# Designing an antibody Fv against an Agrobacterium DUF3617 family protein

Our target is a DUF3617 family protein from Agrobacterium: MGYLKTTVAVAAFSLVFVGTFASANEDSILGTWRGKYAESCKAVEDVTTEHFIKIGKNKTIGYEGECDVIRQTKKQGVHELQILCEAEGETVRDTLKIKVFSRDQISINGETYDRCK

We start from this Fv, its heavy chain (HC) and light chain (LC) each numbered sequentially: VH: QVQLVQSGAEVKKPGSSVKVSCKASGGSSSSQIYGWVRQAPGQGLEWVGSVNTLFGKANYARKFQGRVTITADKSSNIAYMELTSLRFEDTAVYYCAREIRNRSRGFFSGLGSSTWVWGQGTTVTVSS VL: QSALTQPPSASGSPGQSVTISCTGTYNDIGKGVRVSWYQQHAGKVPKLMIFEDSKRASGVPDRFSGSKSGNTASLTVSGLQAEDEADYYCSSKGPNRPILVFGGGTKLTVL

Computed backbone of the complex, before any changes:
């Protein structure tokens, strides 16, 4: 379903997304996720909290910086992302172990995160 | 090791503005977090605010909202604090500091810890 | 008003131990928040002594120790020496906001 012309204010076609339809299990972890200490998704948007992570196909983004996703595997329902981060002139490698509980809730390394829209 | 060098002392009149710079050397990160702390003569340490260079977002202590602007240029490694409508009670030493996060528990831990590297301080004197 | 409460002064004789308290309100200390302690001699920049509640910073003598229980953090200076005379500040950063909070400071006098 494509976004057509400029007649965007049309009320008819309720499902209007480019490249955003559901895909493989890998897409279930994509998005902006708030940790339990972030009081709201508004706080994440305004960066008035540190406790969030944005997971994209090739990058993770958090308060502390960006990391490249250099490998992703899935084993018995657990996603493992190998990430490569730059911190203070050093390259830091880390692994994110992600369990999906629902469309709107995951854990990352044992900590619960809720999806922000 | 990250080192911070601040601009020199300033003498200002009430109602004017001051802009203090803080140049970082060493270290590199996609997110650089600079904070500002002041200390009036004979008084304690007081948080002014901070900026995160990755998001271009600043957070200010309520006392300073409306009068302070904190910025940073990631490419030059310089952070700035500008305080406007100066009053006599703004006379203080202004320190910049850069947050160094402890990542022993992983890069995206939920409860990180950090230390701060401090600049040498910039004395701002407001007098008529 | 400081969110972290410290006694304004403390004193001890050489060789004694002195403990400086830092008591928080709300989520400033007791909810997974990490506390740091800074030493400041007159005219000098603050120096980090303790981080993560109880870990000594590099080069800090082991006679400086930190602890935390409930909503109170404590700095203990044992074997007090003349050079320990300084101002001491606790600080913390709450888990929800990128804002650092300082105590009001404690002037430690060595008698």
């Amino acid at each position: 379903m494509g976004y057509l012309k400029t007649t965007v204010a049309v009320a008819a076609f309720s499902l209007v997304f480019v490249g955003t339809f559901a895909s493989a299990n890998e897409d279930s972890i994509l998005g902006t996720w708030r940790g339990k200490y972030a009081e709201s998704c508004k706080a994440v948007e305004d960066v008035t909290t540190e406790h969030f992570i944005k997971i994209g196909k090739n990058k993770t983004i958090g308060y502390e910086g960006e990391c490249d996703v250099i490998r992703q595997t899935k084993k018995q329902g657990v996603h493992e992302l190998q990430i490569l981060c730059e911190a203070e002139g050093e390259t830091v490698r880390d692994t994110l172990k992600i369990k999906v509980f629902s469309r709107d809730q995951i854990s990352i390394n044992g900590e619960t995160y809720d999806r922000c829209k | 090791q990250v080192q911070l060098v601040q601009s020199g002392a300033e003498v200002k009149k009430p109602g004017s503005s001051v802009k203090v710079s803080c140049k970082a050397s060493g270290g590199s990160s996609s997110s650089q977090i600079y904070g500002w702390v002041r200390q009036a003569p004979g008084q304690g340490l007081e948080w002014v605010g901070s900026v995160n260079t990755l998001f271009g977002k600043a957070n200010y202590a309520r006392k300073f909202q409306g009068r302070v602007t904190i910025t940073a240029d990631k490419s030059s490694n310089i952070a700035y604090m500008e305080l406007t409508s100066l009053r006599f009670e703004d006379t203080a030493v202004y320190y910049c500091a850069r947050e160094i996060r402890n990542r022993s528990r992983g890069f995206f831990s939920g409860l990180g810890s950090s230390t701060w590297v401090w600049g040498q301080g910039t004395t701002v004197t407001v007098s008529s | 008003q400081s969110a972290l409460t410290q006694p304004p002064s403390a004193s001890g004789s050489p060789g004694q131990s002195v403990t400086i308290s830092c008591t928080g309100t709300y989520n400033d200390i007791g909810k997974g928040v990490r506390v740091s302690w800074y030493q400041q001699h007159a005219g000098k920049v603050p120096k980090l002594m303790i981080f993560e509640d109880s870990k000594r910073a590099s080069g800090v003598p082991d006679r400086f120790s930190g602890s935390k229980s409930g909503n109170t953090a404590s700095l203990t200076v044992s074997g007090l020496q003349a050079e320990d005379e300084a101002d001491y500040y606790c600080s913390s950063k709450g888990p929800n906001r990128p804002i650092l909070v300082f105590g009001g400071g404690t002037k430690l006098t060595v008698l």

All structures and outcomes here are computed, not measured, so real binding may differ.

## CDR-H1, CDR-H2 and CDR-L3

We begin with HC S31T and LC K93M. The serine hydrogen-bonds to the backbone of target Y63, and the lysine forms a salt bridge with target E50. With these mutations, predicted binding appears diminished against the starting design, our reference. The threonine rests on target E64 and G65, but both polar links vanish, and either loss could be responsible.

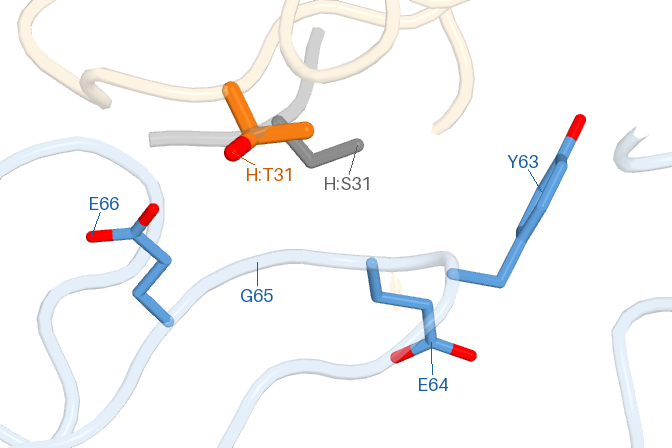
HC S31T, with the old side chain gray, the new one orange, and target Y63, E64, G65 and E66 blue. The close-ups each come from a single predicted structure, whose polar contacts are dashed; the text follows the consensus of the predictions, so the two can differ.

Now take HC F55L with LC K93R. The phenylalanine lies against target V47, F52, I61, G62 and Y63, while the lysine pairs with E50. Edited this way, the Fv is expected to bind less strongly. Arginine keeps the salt bridge, but leucine reaches only target V47 and Y63, so it may be too small for this patch.

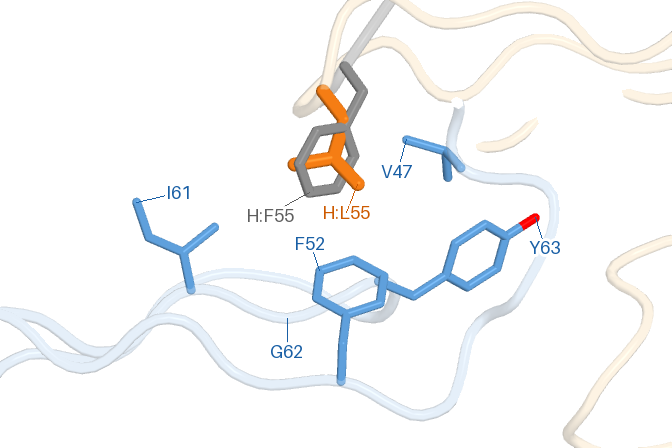
HC F55L beside target V47, F52, I61, G62 and Y63.

Next come HC S28K and HC N52K. The serine makes backbone hydrogen bonds with target E88 and G89, and the asparagine bonds to the Y63 backbone. Swapping in both lysines leaves a far weaker predicted binder. The bonds to target G89 and Y63 survive, while the one to E88 goes and nearby contacts thin out. Long side chains may fit poorly here.

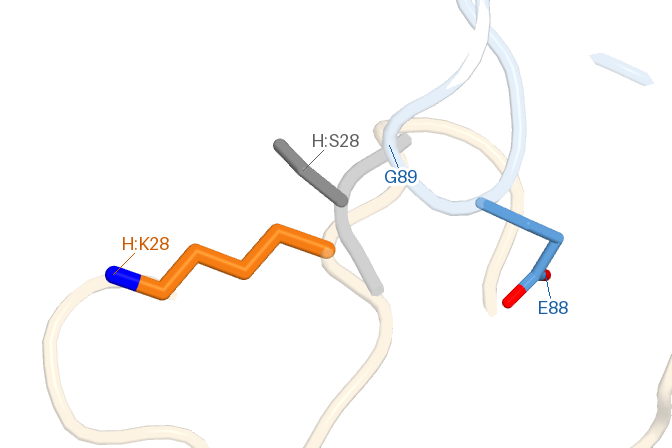
HC S28K near target E88 and G89.

Consider HC S31F with HC L54T. The serine bonds to target Y63, and the leucine covers G65 and E66. The modeled complex suggests that this pair loosens binding. Phenylalanine touches target E64 without the hydrogen bond, and threonine reaches only G65, probably weakening the hold on this strand.

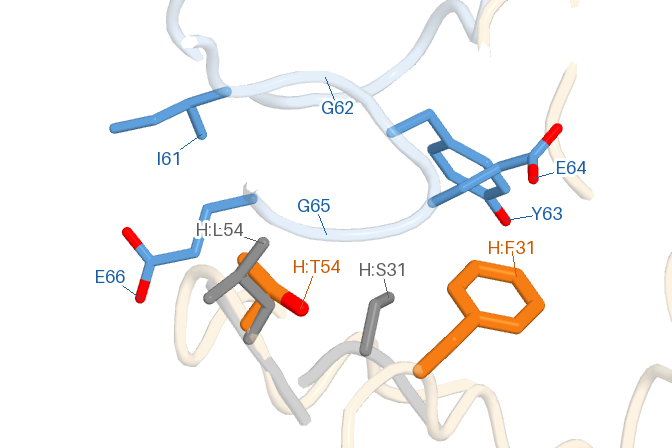
HC S31F and HC L54T along target I61 through E66.

What about HC S28T with HC I33L? The serine's backbone meets target E88 and G89, and the isoleucine leans on Y63. With these mutations, modeled binding appears diminished. Threonine keeps both backbone bonds, but leucine only grazes target Y63, suggesting that side-chain shape matters at HC 33.

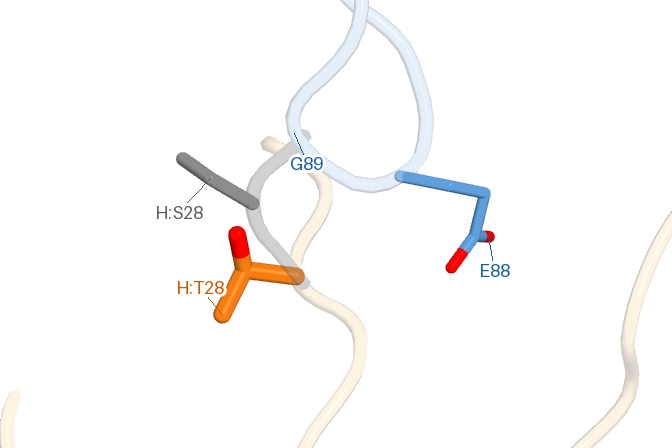
HC S28T beside target E88 and G89.

Now we combine HC F55Y, on the hydrophobic patch around target F52, with LC R97Q, where arginine brushes target T48. So edited, the Fv is predicted to bind less strongly. Glutamine stays peripheral. Tyrosine bonds to the backbone of target G62 and Y63 but leaves F52 and I61, so its hydroxyl may cost more in packing than it returns.

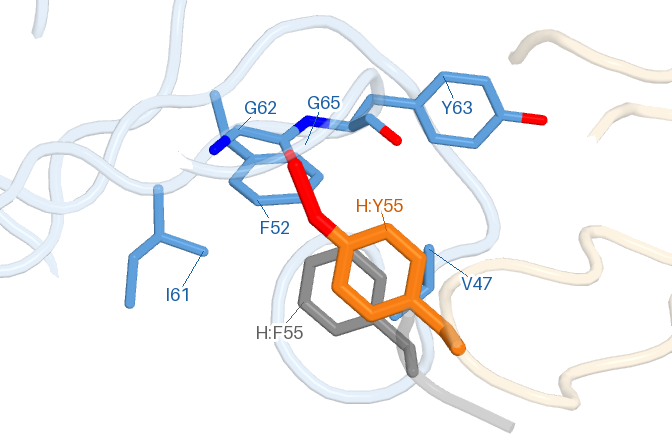
HC F55Y among target V47, F52, I61, G62 and Y63.

Another variant pairs HC S29Y with LC K93R. The serine skims target E64 and E86 through E88, and the lysine bridges to E50. These swaps leave a weaker binder in the prediction. Tyrosine settles against target E86 and A87, and arginine keeps the bridge, so the contacts do not explain the decline.

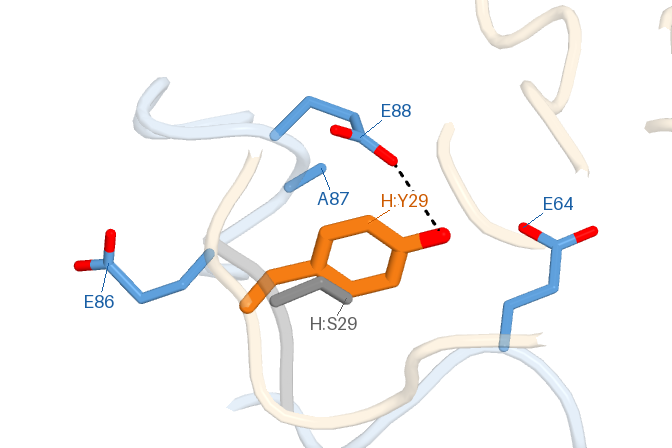
HC S29Y near target E64, E86, A87 and E88.

## CDR-H3 and its neighboring loops

We turn to HC K57M with HC R98S. The lysine touches target V47, and the arginine forms a salt bridge with E88. The model suggests that binding loosens greatly versus the reference. Methionine contacts target D46 and V47, but serine loses the bridge, and HC S28 loses its backbone-to-backbone bonds. The arginine may help position the target's E88 loop, since a new bridge from HC R103 does not compensate.

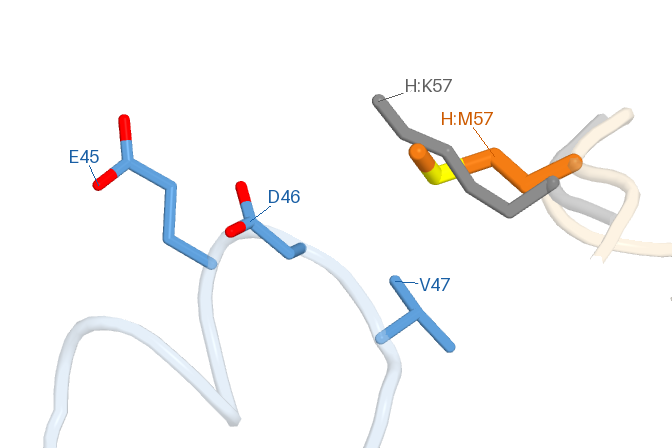
HC K57M beside target E45, D46 and V47.

Next are HC R101K and HC L111G. The arginine pairs with target E50 and E64, and the leucine rests on Y37. In their presence, predicted binding appears essentially unaffected, and we keep the reference. Lysine retains only the bridge to target E64, and glycine makes no lasting contact. The lost interactions seem dispensable in this setting.

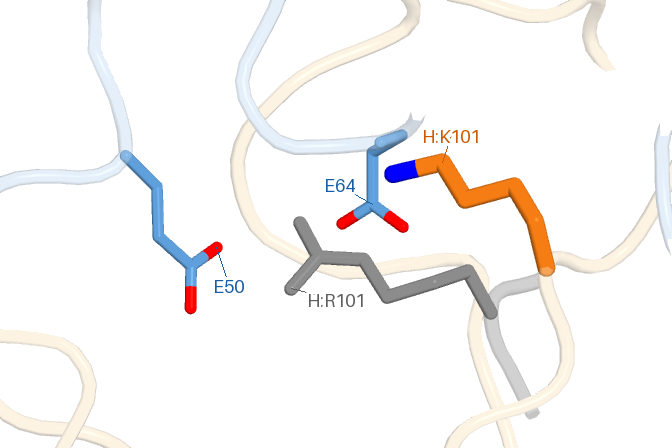
HC R101K with target E50 and E64.

Now take HC F107P with LC V33F. The phenylalanine contacts target E64, C67, C85 and D94, while the valine has no stable partner. With this pair, the Fv is expected to bind more strongly, and the variant becomes our reference. Proline sits against target C67, I83 and C85, and the new LC ring reaches target Y37 and H51. Added aromatic packing could help, as could a stiffer loop, but we cannot separate them.

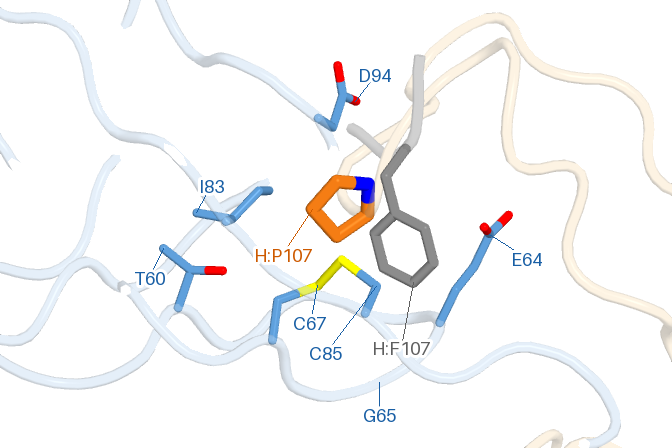
HC F107P among target E64, C67, I83, C85 and D94.

## Around the target's central strands

Carrying both mutations forward, we try HC S30V with HC I33T. The serine now grazes target E86, and the isoleucine lies against Y63 and E64. The swaps leave a weaker predicted binder. Both new residues make only glancing contact. As with leucine earlier, reduced packing between HC 33 and target Y63 is a plausible cause.

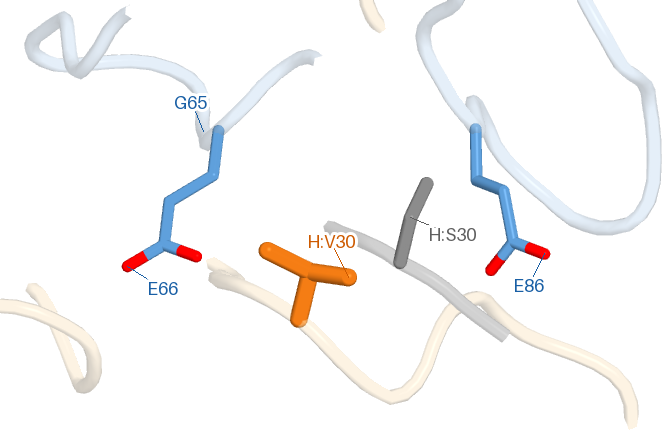
HC S30V near target G65, E66 and E86, with the old binder laid onto the new pose.

Consider HC F108L with HC S114H. The phenylalanine touches target I53 and I108, while the serine has no steady partner. The modeled complex suggests little change in binding, so the reference stays. Leucine keeps target I53, and histidine remains unengaged. A smaller hydrophobic residue may suffice at HC 108.

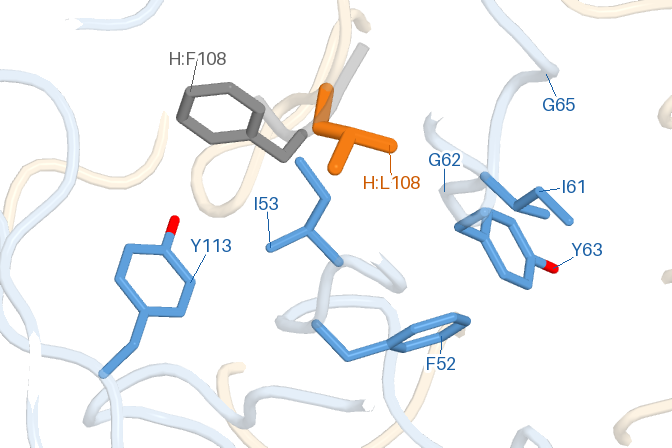
HC F108L near target F52, I53, I61 and Y113.

Then we have HC S31K with LC R97H. In this reference the serine makes no lasting contact, and the arginine skims target T48. With these mutations, predicted binding appears sharply diminished. Lysine finds no partner, while histidine bonds to target E50 and touches H51. HC E99 also ends up near target E50, where repulsion may contribute, though the contacts do not clearly explain so large a drop.

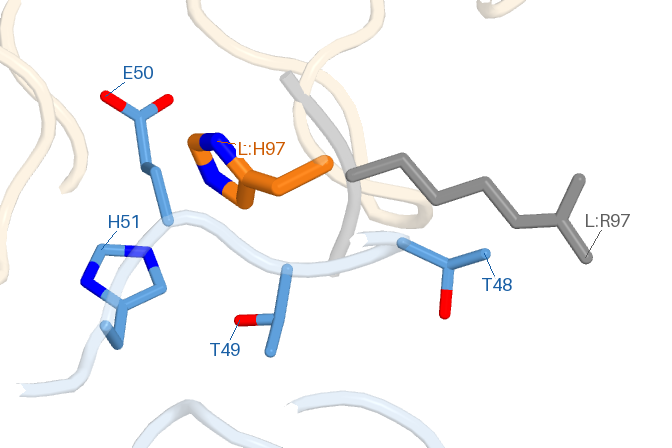
LC R97H beside target T48, T49, E50 and H51.

What about HC F55K with HC I100V? The phenylalanine covers the patch around target F52 and Y63, and the isoleucine meets E88. Edited this way, the Fv is predicted to bind far less strongly. The model cannot place it reliably, so we have no new contacts to interpret. Putting a charge on a hydrophobic patch is a likely cause.

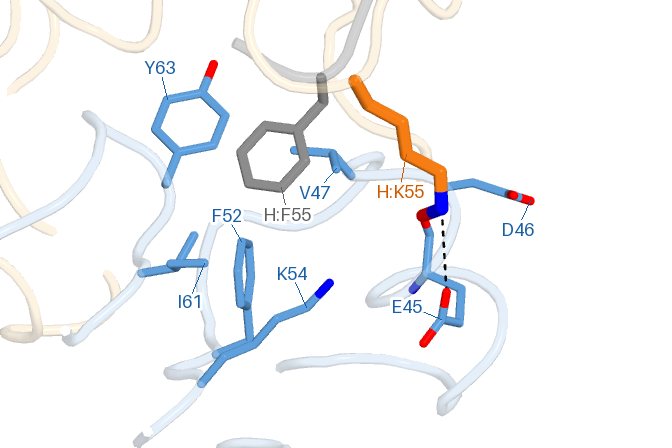
HC F55K with target V47, F52, I61 and Y63.

## CDR-H3 and the target's E88 loop

Now come HC R103Y and LC N96Q. The arginine lightly touches target E64, A87, V92 and D94, and the asparagine brushes Y37, E39, T48 and T49. The swaps leave about an equally good predicted binder, and the reference holds. Tyrosine lies against target C85, A87 and V92, while glutamine only grazes E39. Small gains and losses may cancel.

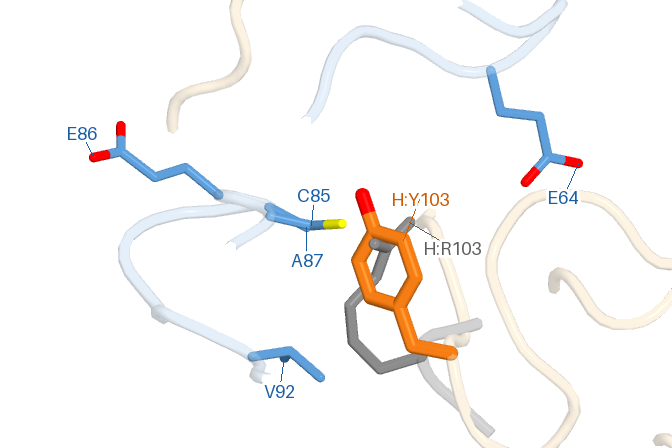
HC R103Y beside target C85, A87 and V92.

Take HC R103K with HC G110P. The arginine has those same light contacts, and the glycine's backbone bonds to target H51. The modeled complex suggests tighter binding, making this variant the reference. Lysine lies along target A87, E88, E90 and V92, with a salt bridge to E90 and a backbone bond to E88. Proline keeps the bond to target H51 and may steady the loop, so either mutation could contribute.

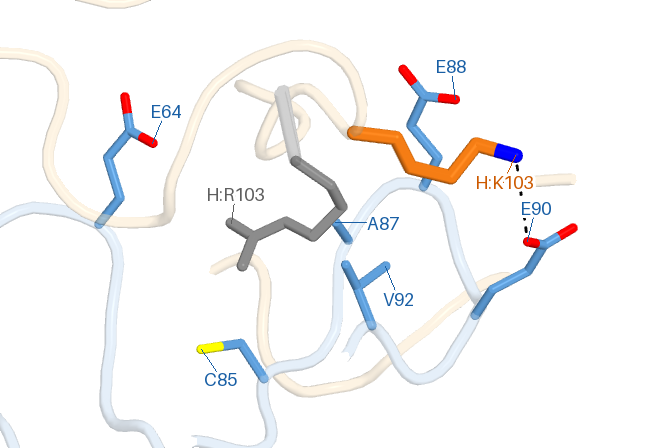
HC R103K among target A87, E88, E90 and V92.

## The whole interface

Our best predicted design carries HC R103K, HC F107P, HC G110P and LC V33F: VH: QVQLVQSGAEVKKPGSSVKVSCKASGGSSSSQIYGWVRQAPGQGLEWVGSVNTLFGKANYARKFQGRVTITADKSSNIAYMELTSLRFEDTAVYYCAREIRNKSRGPFSPLGSSTWVWGQGTTVTVSS VL: QSALTQPPSASGSPGQSVTISCTGTYNDIGKGFRVSWYQQHAGKVPKLMIFEDSKRASGVPDRFSGSKSGNTASLTVSGLQAEDEADYYCSSKGPNRPILVFGGGTKLTVL

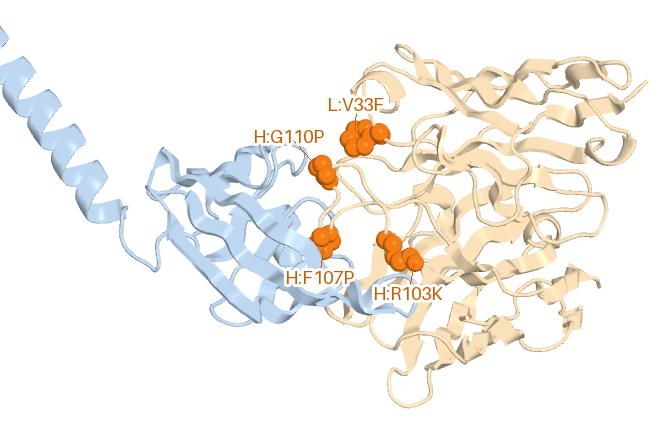
The final complex, with the target pale blue, the binder pale orange, and side chains that differ from the start as orange spheres.

So what does this target want? Because the mutations come in pairs, our lessons about single positions are inferences. Around target Y63, the predictions favor phenylalanine at HC 55, isoleucine at HC 33, leucine at HC 54 and a compact, hydrogen-bonding asparagine at HC 52. They also favor an aromatic ring at LC 33 against target Y37, and a hydrophobic residue at HC 108 against target I53.

For the acidic parts of the site, they favor lysine at LC 93 facing target E50 and at HC 103 facing target E90. The rest of CDR-H3 fares best with prolines at HC 107 and HC 110, and with HC R98 retained.

The predictions argue against shrinking HC F55 or making it more polar, reshaping HC I33, and enlarging the serines at HC 28 through 31. Acidic as this site is, they give no support to scattering extra lysines across the loops: they favor positive charge where it meets a specific partner and leaves the hydrophobic packing intact.